Side-chain replacements in a nanobody against a putative O-methyltransferase

The target is a putative O-methyltransferase from Bacteroidota: MELINKLVQQYAELHTSSEDPLLREVSIFTNTQHADPQMLSGHLQGKVLEMISYMLRPRRILEIGTFTGYSALCLAKGLTTDGLLHTIDIREADVQLAKSYFEKSENSHKIISHCGNAISVIETLDEEWDLVFIDADKPAYIDYFNLVFPRLRKNGIILADNVFFHGQVLDNPVSGKSAKGIDAFNKFVNDRNDIEKVMLTIRDGLYLIRKL

The starting nanobody, numbered sequentially along its chain, is: EVQLVESGGGVVQPGGSLRLSCAASGFTVSSYVMYWYRQAAGIERELIAYIEENGEGFYVDSVKGRFTISRDNSENTMYLQMNSLRAEDTGLYYCAREDYDYDYDGDRRRYLDHWGQGTLVTVSS

A model of the two together, with the target as the first chain:
């Protein structure tokens, strides 16, 4: 399902600052050679991630779902001088590929790659988060949230990607393990009173969540 | 038929200069994002520079300030001016034209299906 009209998307892209060359390289490789090119965040969402990172100036970022490293490179741009970004993926091939791109980044020393189950890896990290990006196993989104939220700084941000899940959250009834997981996550977030939230209608939906 | 032909490679000493050309046929260069890639022996092709439809050029850090991408629309040709060449600049240089489609989320998905044959640049003392 096309969630955004192609002409509107094209117009928005023409009015969005260009990707830097490293991001362009990752994008070209992902779209040309990777088995799952559809998982790429892309130009518009990448710039939104960059803008959020610059506005927040985070010291500690957690990313759950590295893939080819595109979003990590975007998120890292706003890091403070002593900032670190931890990125986690279970797919060893993707972790190694993303690391090869991180090494080309001016932020290479600030990006820490982890290969493993995200819940297990996060439990080993002794960090207080300023910014968390959730973009991995859809049925586990509530588990990710519950694990990271206690260590999220007051006014810290959680970004959850794919919250429309290709529009399947609109089905009646919602079906499929991933779509049900995202629908449950969206309701879980909506029912909380210790956050402020806005669901952004970009790509497959981006849930912007601020801890009160 | 889309064709891209690189020329201008050669042997040059460190600190020297070369200008590469990418002559295009079957399309108008100013209507597409055009790329230069480099391949050193035993390594995958790597992005060097690209020029967008509006004429703005972009460069990876390793060549920024030394290389300049440009085009001549009357000749339908893209150029790469390479100055202050170093040994690590040795390799086969390819030009490529961007193609794209749109994914389910409406994002433009950029990819490269049209490549030239390459032109060899050797930087040696």
């Amino acid at each position: 399902m096309e969630l955004i009209n192609k002409l509107v998307q094209q117009y928005a892209e023409l009015h969005t600052s260009s990707e830097d060359p490293l991001l362009r390289e990752v994008s070209i490789f992902t779209n040309t050679q990777h088995a799952d090119p559809q998982m790429l965040s892309g130009h518009l969402q990448g710039k939104v991630l960059e803008m959020i990172s610059y506005m927040l100036r985070p010291r500690r970022i957690l990313e759950i779902g590295t893939f080819t490293g595109y979003s990590a490179l975007c998120l890292a741009k706003g890091l403070t001088t002593d900032g670190l970004l931890h990125t986690i993926d279970i797919r060893e091939a993707d972790v190694q590929l993303a690391k090869s791109y991180f090494e080309k980044s001016e932020n290479s020393h600030k990006i820490i790659s982890h290969c493993g189950n995200a819940i297990s890896v996060i439990e080993t990290l002794d960090e207080e988060w300023d910014l968390v990006f959730i973009d991995a196993d859809k049925p586990a989104y509530i588990d990710y949230f519950n694990l990271v939220f206690p260590r999220l700084r007051k006014n810290g941000i959680i970004l959850a990607d794919n919250v429309f899940f290709h529009g399947q959250v609109l089905d009646n009834p919602v079906s499929g393990k991933s779509a049900k997981g995202i629908d449950a996550f969206n309701k879980f977030v909506n029912d909380r009173n210790d956050i402020e939230k806005v669901m952004l209608t970009i790509r497959d939906g981006l849930y912007l969540i601020r801890k009160l | 038929e889309v064709q891209l032909v690189e020329s201008g490679g050669g042997v040059v000493q460190p600190g020297g200069s070369l200008r590469l050309s990418c002559a295009a046929s079957g399309f108008t260069v100013s209507s597409y994002v055009m790329y230069w890639y480099r391949q050193a022996a035993g390594i995958e092709r790597e992005l060097i520079a690209y020029i967008e439809e509006n004429g703005e050029g972009f460069y990876v850090d390793s060549v920024k300030g030394r290389f300049t991408i440009s085009r001549d629309n009357s000749e339908n040709t893209m150029y790469l001016q390479m100055n202050s060449l170093r040994a690590e600049d040795t390799g086969l240089y390819y030009c490529a034209r961007e193609d794209y489609d749109y994914d389910y989320d409406g994002d433009r998905r950029r990819y490269l299906d049209h490549w030239g044959q390459g032109t060899l640049v050797t930087v040696s003392s």

All structures and binding outcomes here are computed, not measured.

Problem 1. The binder's F58, in CDR2, rests against target S18. What does the replacement F58T do?

Solution. It is predicted to be neutral, so the starting nanobody remains the parent sequence. Threonine touches target P21 instead. Binder L47 gains a backbone hydrogen bond to target E25, perhaps offsetting contacts lost by binder Y35 and Y50.

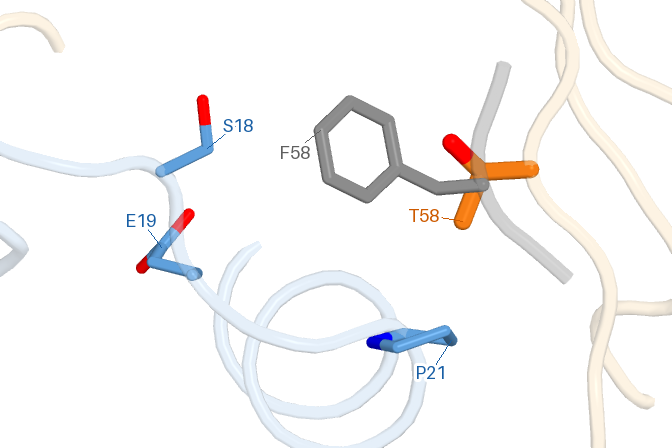
F58T beside target S18, E19 and P21, with the old side chain gray, the new one orange and target residues blue. Each close-up shows one of several predicted models, with close polar atoms joined by dashes; the discussion ignores those that don't recur across predictions.

Problem 2. V33, in the binder's CDR1, only grazes target R24. How does V33E fare?

Solution. Predicted binding is much weaker, and the design has no reliable modelled placement. Although glutamate could in principle pair with arginine, this spot may not accommodate a longer, charged side chain.

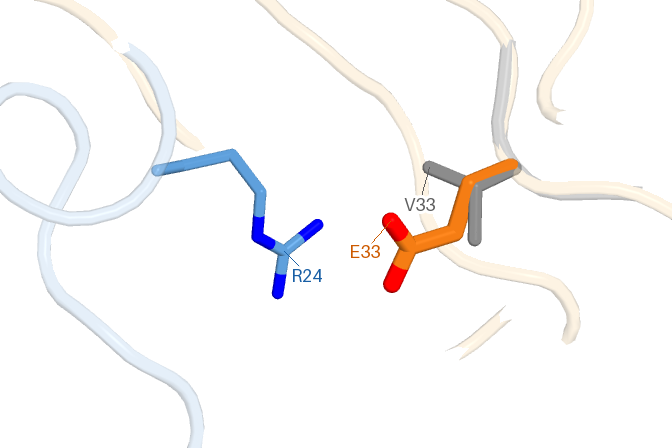
V33E, overlaid on the parent sequence's pose, near target R24.

Problem 3. Binder Y35, in CDR1, hydrogen-bonds to target R24 and lies against both R24 and I28. What follows from Y35W?

Solution. This design is expected to be a far weaker binder, and its position on the target is uncertain. Tryptophan is bulkier and lacks the hydroxyl, and either difference could matter.

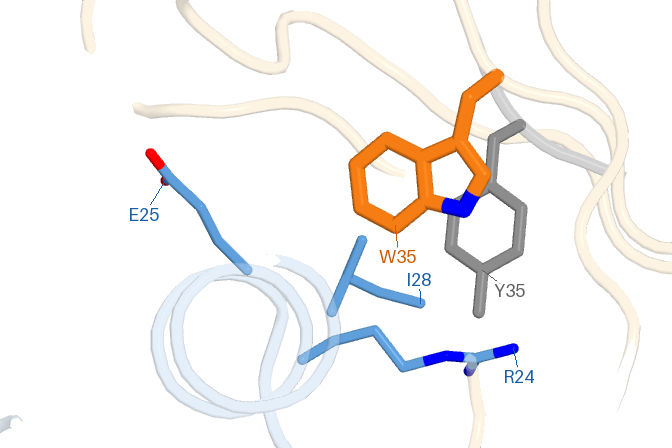
Y35W with target R24, E25 and I28.

Problem 4. Y104, in the binder's CDR3, brushes target M1, E2 and L3. Does Y104K change anything?

Solution. Predicted binding is about the same, and the tyrosine stays. Lysine makes only glancing contact with target M1 and H166, suggesting that this position contributes little here.

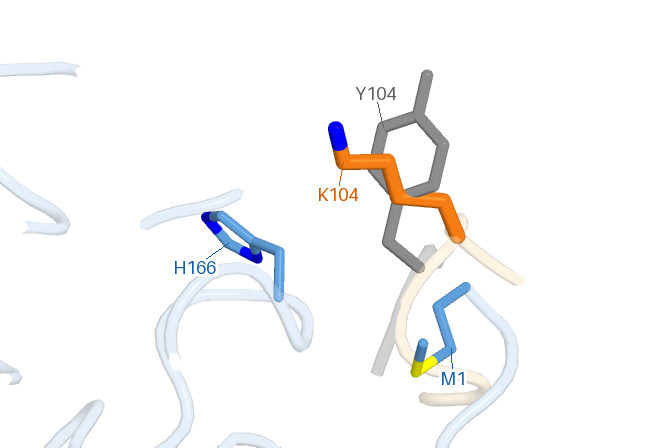
Y104K with target M1 and H166.

Problem 5. Binder R110, in CDR3, lies against target R24, a like charge, while its backbone hydrogen-bonds to target N31. What is the effect of R110P?

Solution. It is predicted to be strongly deleterious, and no dependable bound arrangement emerges. Proline removes the charge, but probably sacrifices packing and constrains the loop's backbone.

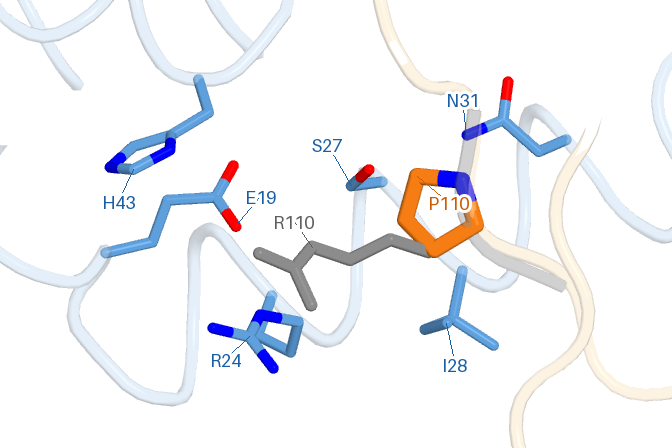
R110P amid target residues including R24, I28 and N31.

Problem 6. Binder Y50, in CDR2, hydrogen-bonds to the backbone of target E19 and sits against target P21 and R24. What happens with Y50F?

Solution. The replacement is predicted to strengthen binding and enters the parent sequence. Phenylalanine keeps both packing partners without the hydrogen bond. The ring seems to be what counts, and the hydroxyl may not have repaid the cost of shedding water.

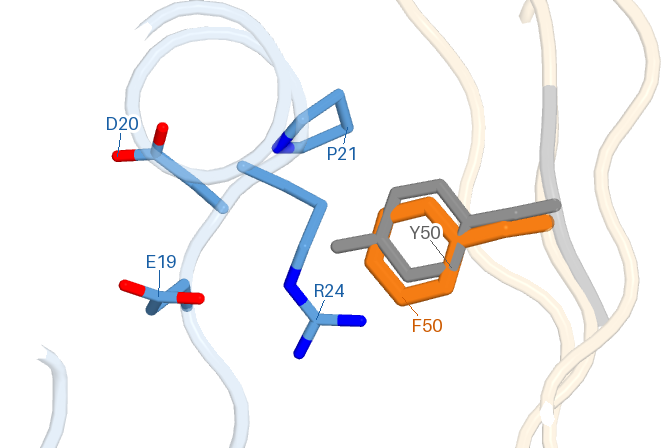
Y50F with target E19, D20, P21 and R24.

Problem 7. Binder R110 still touches target R24 and bonds through its backbone to target N31. How does R110Y compare?

Solution. Predicted binding is far weaker. Tyrosine keeps those contacts, hydrogen-bonds to target E19 and S27, and touches target I28. Binder E98 gains a salt bridge to target R24, while binder Y111 leaves target N31. These mostly added contacts do not explain the result.

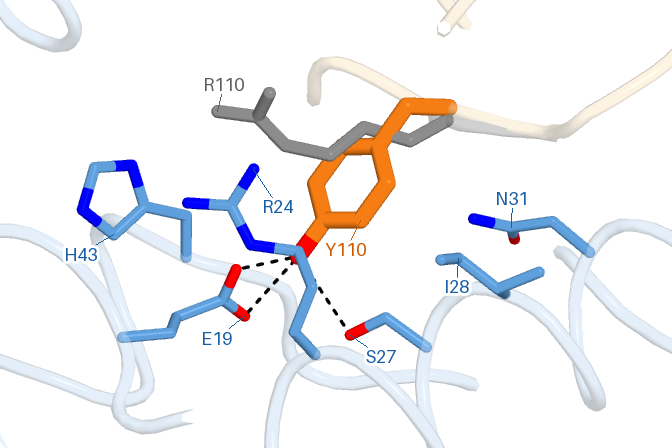
R110Y amid target residues including E19, R24, S27 and N31.

Problem 8. Binder Y102, in CDR3, leans on target K6 and Q10. What does Y102K do?

Solution. It is predicted to diminish binding sharply, leaving no trustworthy placement. A plausible cause is that a packing surface gives way to a positive charge beside target K6.

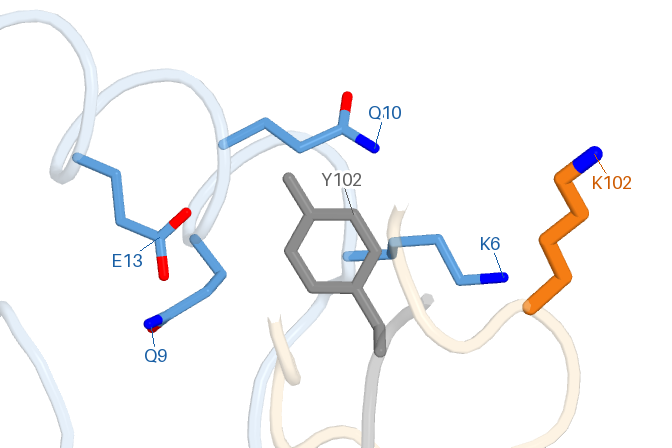
Y102K, overlaid on the parent sequence's pose, near target K6, Q9, Q10 and E13.

Problem 9. With binder R110 in contact with target R24 and N31, what should be expected of R110F?

Solution. The design is expected to be a much weaker binder, and its contacts cannot be assigned with confidence. Taken with proline and tyrosine, this suggests that the site prefers arginine's flexibility or charge to a ring.

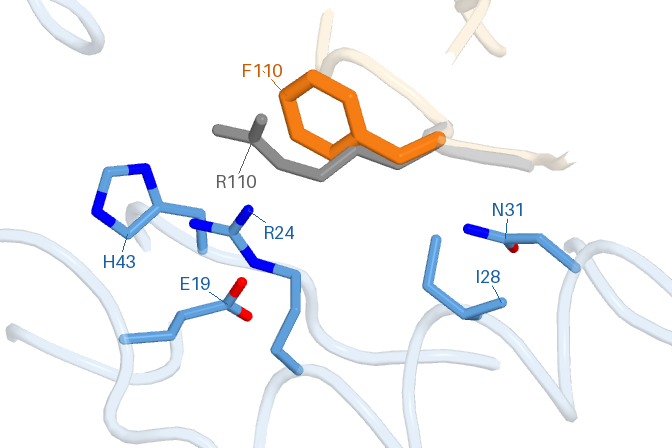
R110F with target E19, R24, I28, N31 and H43.

Problem 10. Binder D107, in CDR3, touches target R203 and sits near the negatively charged target E13. How does D107S fare?

Solution. It is predicted to be beneficial and is carried forward. Serine rests against target Q9 and hydrogen-bonds to R203, so it probably relieves repulsion from E13 while still offering the arginine a polar partner.

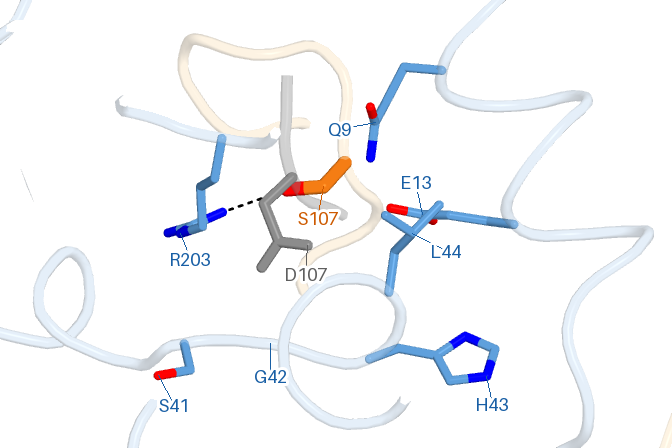
D107S amid target residues including Q9, E13 and R203.

Problem 11. In this parent sequence, binder Y35 still hydrogen-bonds to target R24 and touches target I28. What does Y35W do here?

Solution. It is predicted to weaken binding greatly. Tryptophan lies against both residues but makes no hydrogen bond, and binder L47 and F58 lose packing contacts. The larger ring may disturb the neighboring interface.

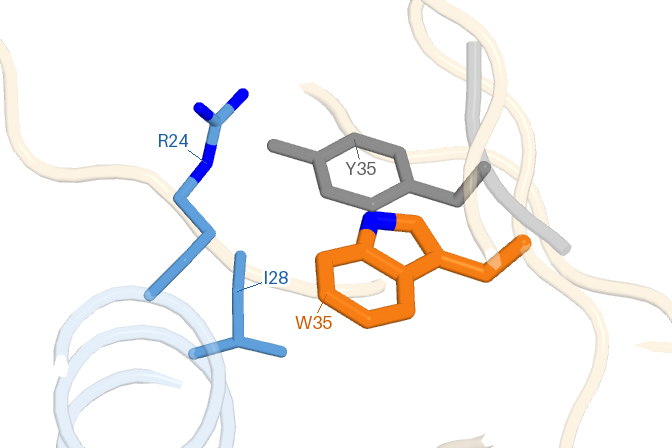
Y35W with target R24 and I28.

Problem 12. Binder R110 retains its contacts with target R24 and N31. What is the effect of R110Y now that D107S is present?

Solution. Predicted binding is weaker. Tyrosine preserves both contacts, hydrogen-bonds to target E19 and reaches target I28, and binder E98 again pairs with R24. Nothing in these contacts accounts for the decline.

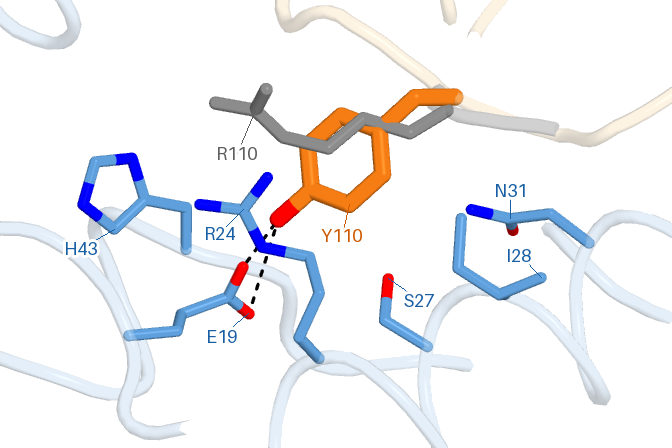
R110Y amid target residues including E19, R24, I28 and N31.

Problem 13. Binder Y102 now rests on target Q10 alone. What follows from Y102N?

Solution. The replacement is predicted to be deleterious. Asparagine touches target K6 instead. Binder E98 gains a salt bridge to target R24, but binder D103 and D105 lose theirs to target R203. A larger, less polar side chain may help hold CDR3 in place.

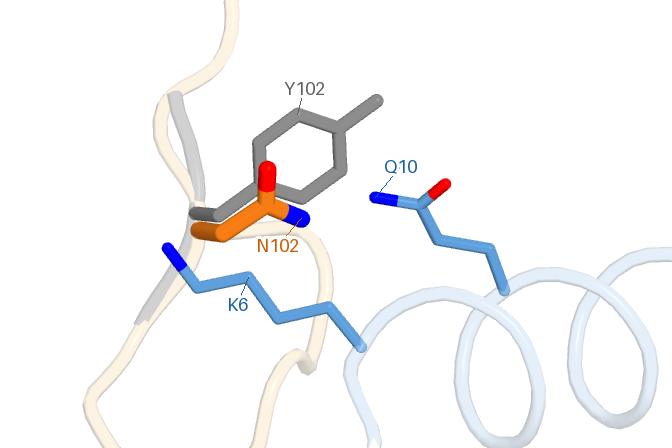
Y102N with target K6 and Q10.

Problem 14. Binder D105, in CDR3, lies against target R203 and forms a salt bridge with it. What happens with D105F?

Solution. It is predicted to boost binding and joins the parent sequence. Phenylalanine nestles among target L3, H166, R203 and D204, while binder S107 trades packing against target Q9 for hydrogen bonds to Q9 and E13. Together these gains apparently outweigh the salt bridge.

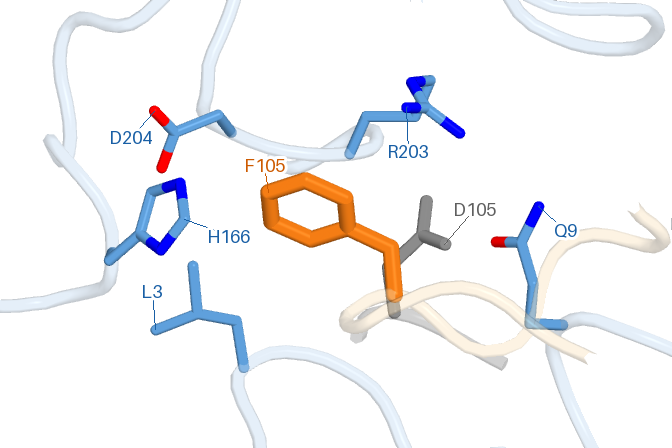
D105F with target L3, Q9, H166, R203 and D204.

Problem 15. Binder Y35 continues to hydrogen-bond to target R24 and to touch target I28. How does Y35A compare?

Solution. Predicted binding is much weaker. Alanine makes no lasting contact with the target, although binder E98 now reaches both residues. Since tryptophan also fares poorly, tyrosine's particular size and hydroxyl probably suit this site.

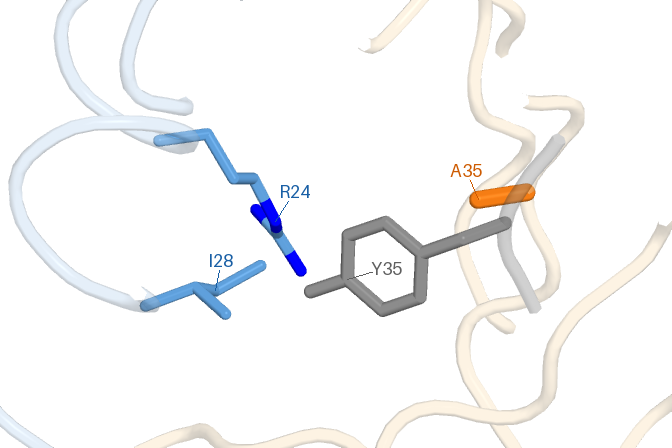
Y35A with target R24 and I28.

Problem 16. Binder F58 now touches both S18 and P21 of the target. What does F58T do in this setting?

Solution. This design is expected to be a weaker binder. Threonine keeps only P21, and binder L47 loses target E25, though binder R110 gains a salt bridge to target E19. L47 gained a bond to E25 when this replacement was neutral, so its cost may depend on how its neighbors settle.

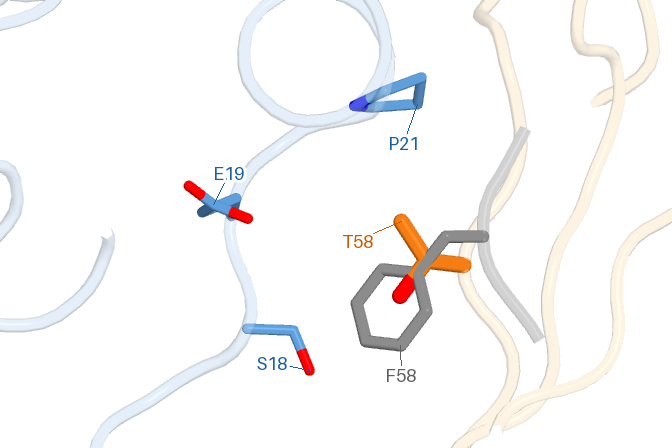
F58T with target S18, E19 and P21.

Problem 17. Binder Y102 sits against target Q10. What is the effect of Y102L?

Solution. It is predicted to be neutral, and the parent sequence keeps tyrosine. Leucine maintains the Q10 contact. Set beside lysine and asparagine, this suggests that hydrophobic bulk matters more than aromaticity.

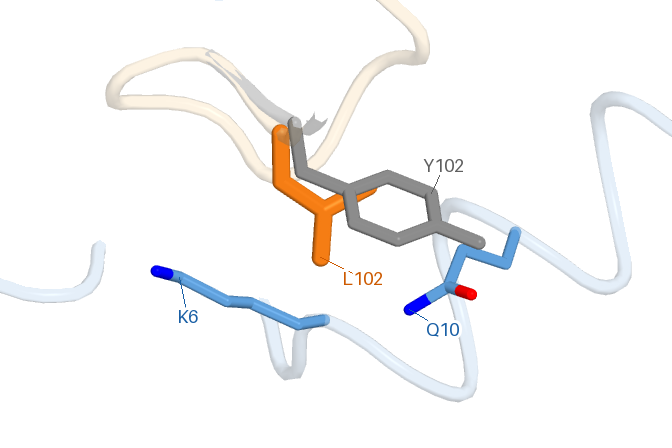
Y102L with target K6 and Q10.

Problem 18. Binder R110 still meets target R24 and N31. How does R110Y fare alongside D105F?

Solution. It is predicted to weaken binding. Tyrosine holds both contacts, while target R24 gains a salt bridge with binder E98 and loses its packing with binder L47. The contacts leave the preference for arginine largely unexplained.

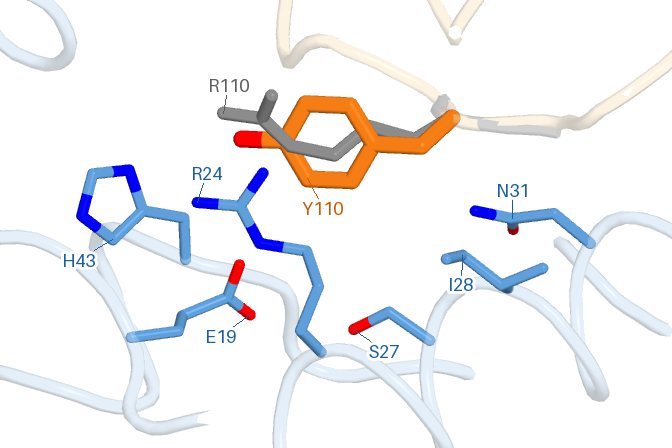
R110Y amid target residues including R24 and N31.

The best design carries Y50F + D107S + D105F. Its interface is modelled with confidence, and its predicted binding is far stronger than the starting nanobody's: EVQLVESGGGVVQPGGSLRLSCAASGFTVSSYVMYWYRQAAGIERELIAFIEENGEGFYVDSVKGRFTISRDNSENTMYLQMNSLRAEDTGLYYCAREDYDYDYFGSRRRYLDHWGQGTLVTVSS

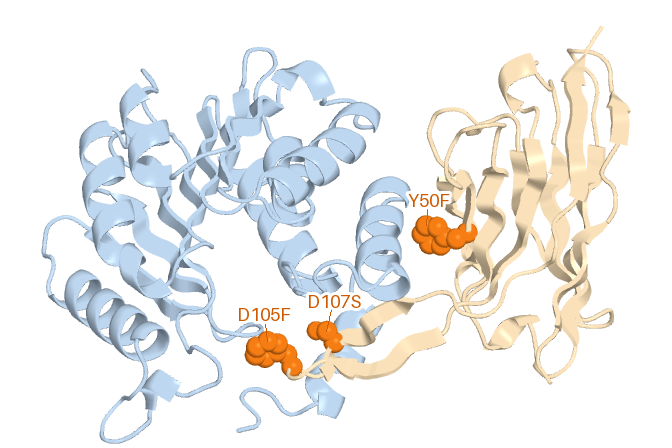
The final complex, with the target pale blue, the binder pale orange and the side chains that differ from the start as orange spheres.

The predictions favor a binder that covers two patches. Around target S18, P21, R24 and I28, they favor tyrosine at binder position 35 and phenylalanines at 50 and 58. Binder E52 adds a salt bridge to R24, and binder L47 and L112 add packing, though these three are untested. Arginine is preferred at binder position 110 despite the nearby like charge.

Around target L3, Q9, Q10, E13, H166 and R203, the predictions favor a CDR3 with a sizable hydrophobic side chain at 102, a small, neutral hydrogen-bonding one at 107 and an aromatic ring at 105. In the binder they disfavor glutamate at 33, tryptophan or alanine at 35, lysine or asparagine at 102, aspartate at 105 or 107, and proline or aromatic rings at 110. Threonine at 58 is also disfavored once the three retained replacements are in place.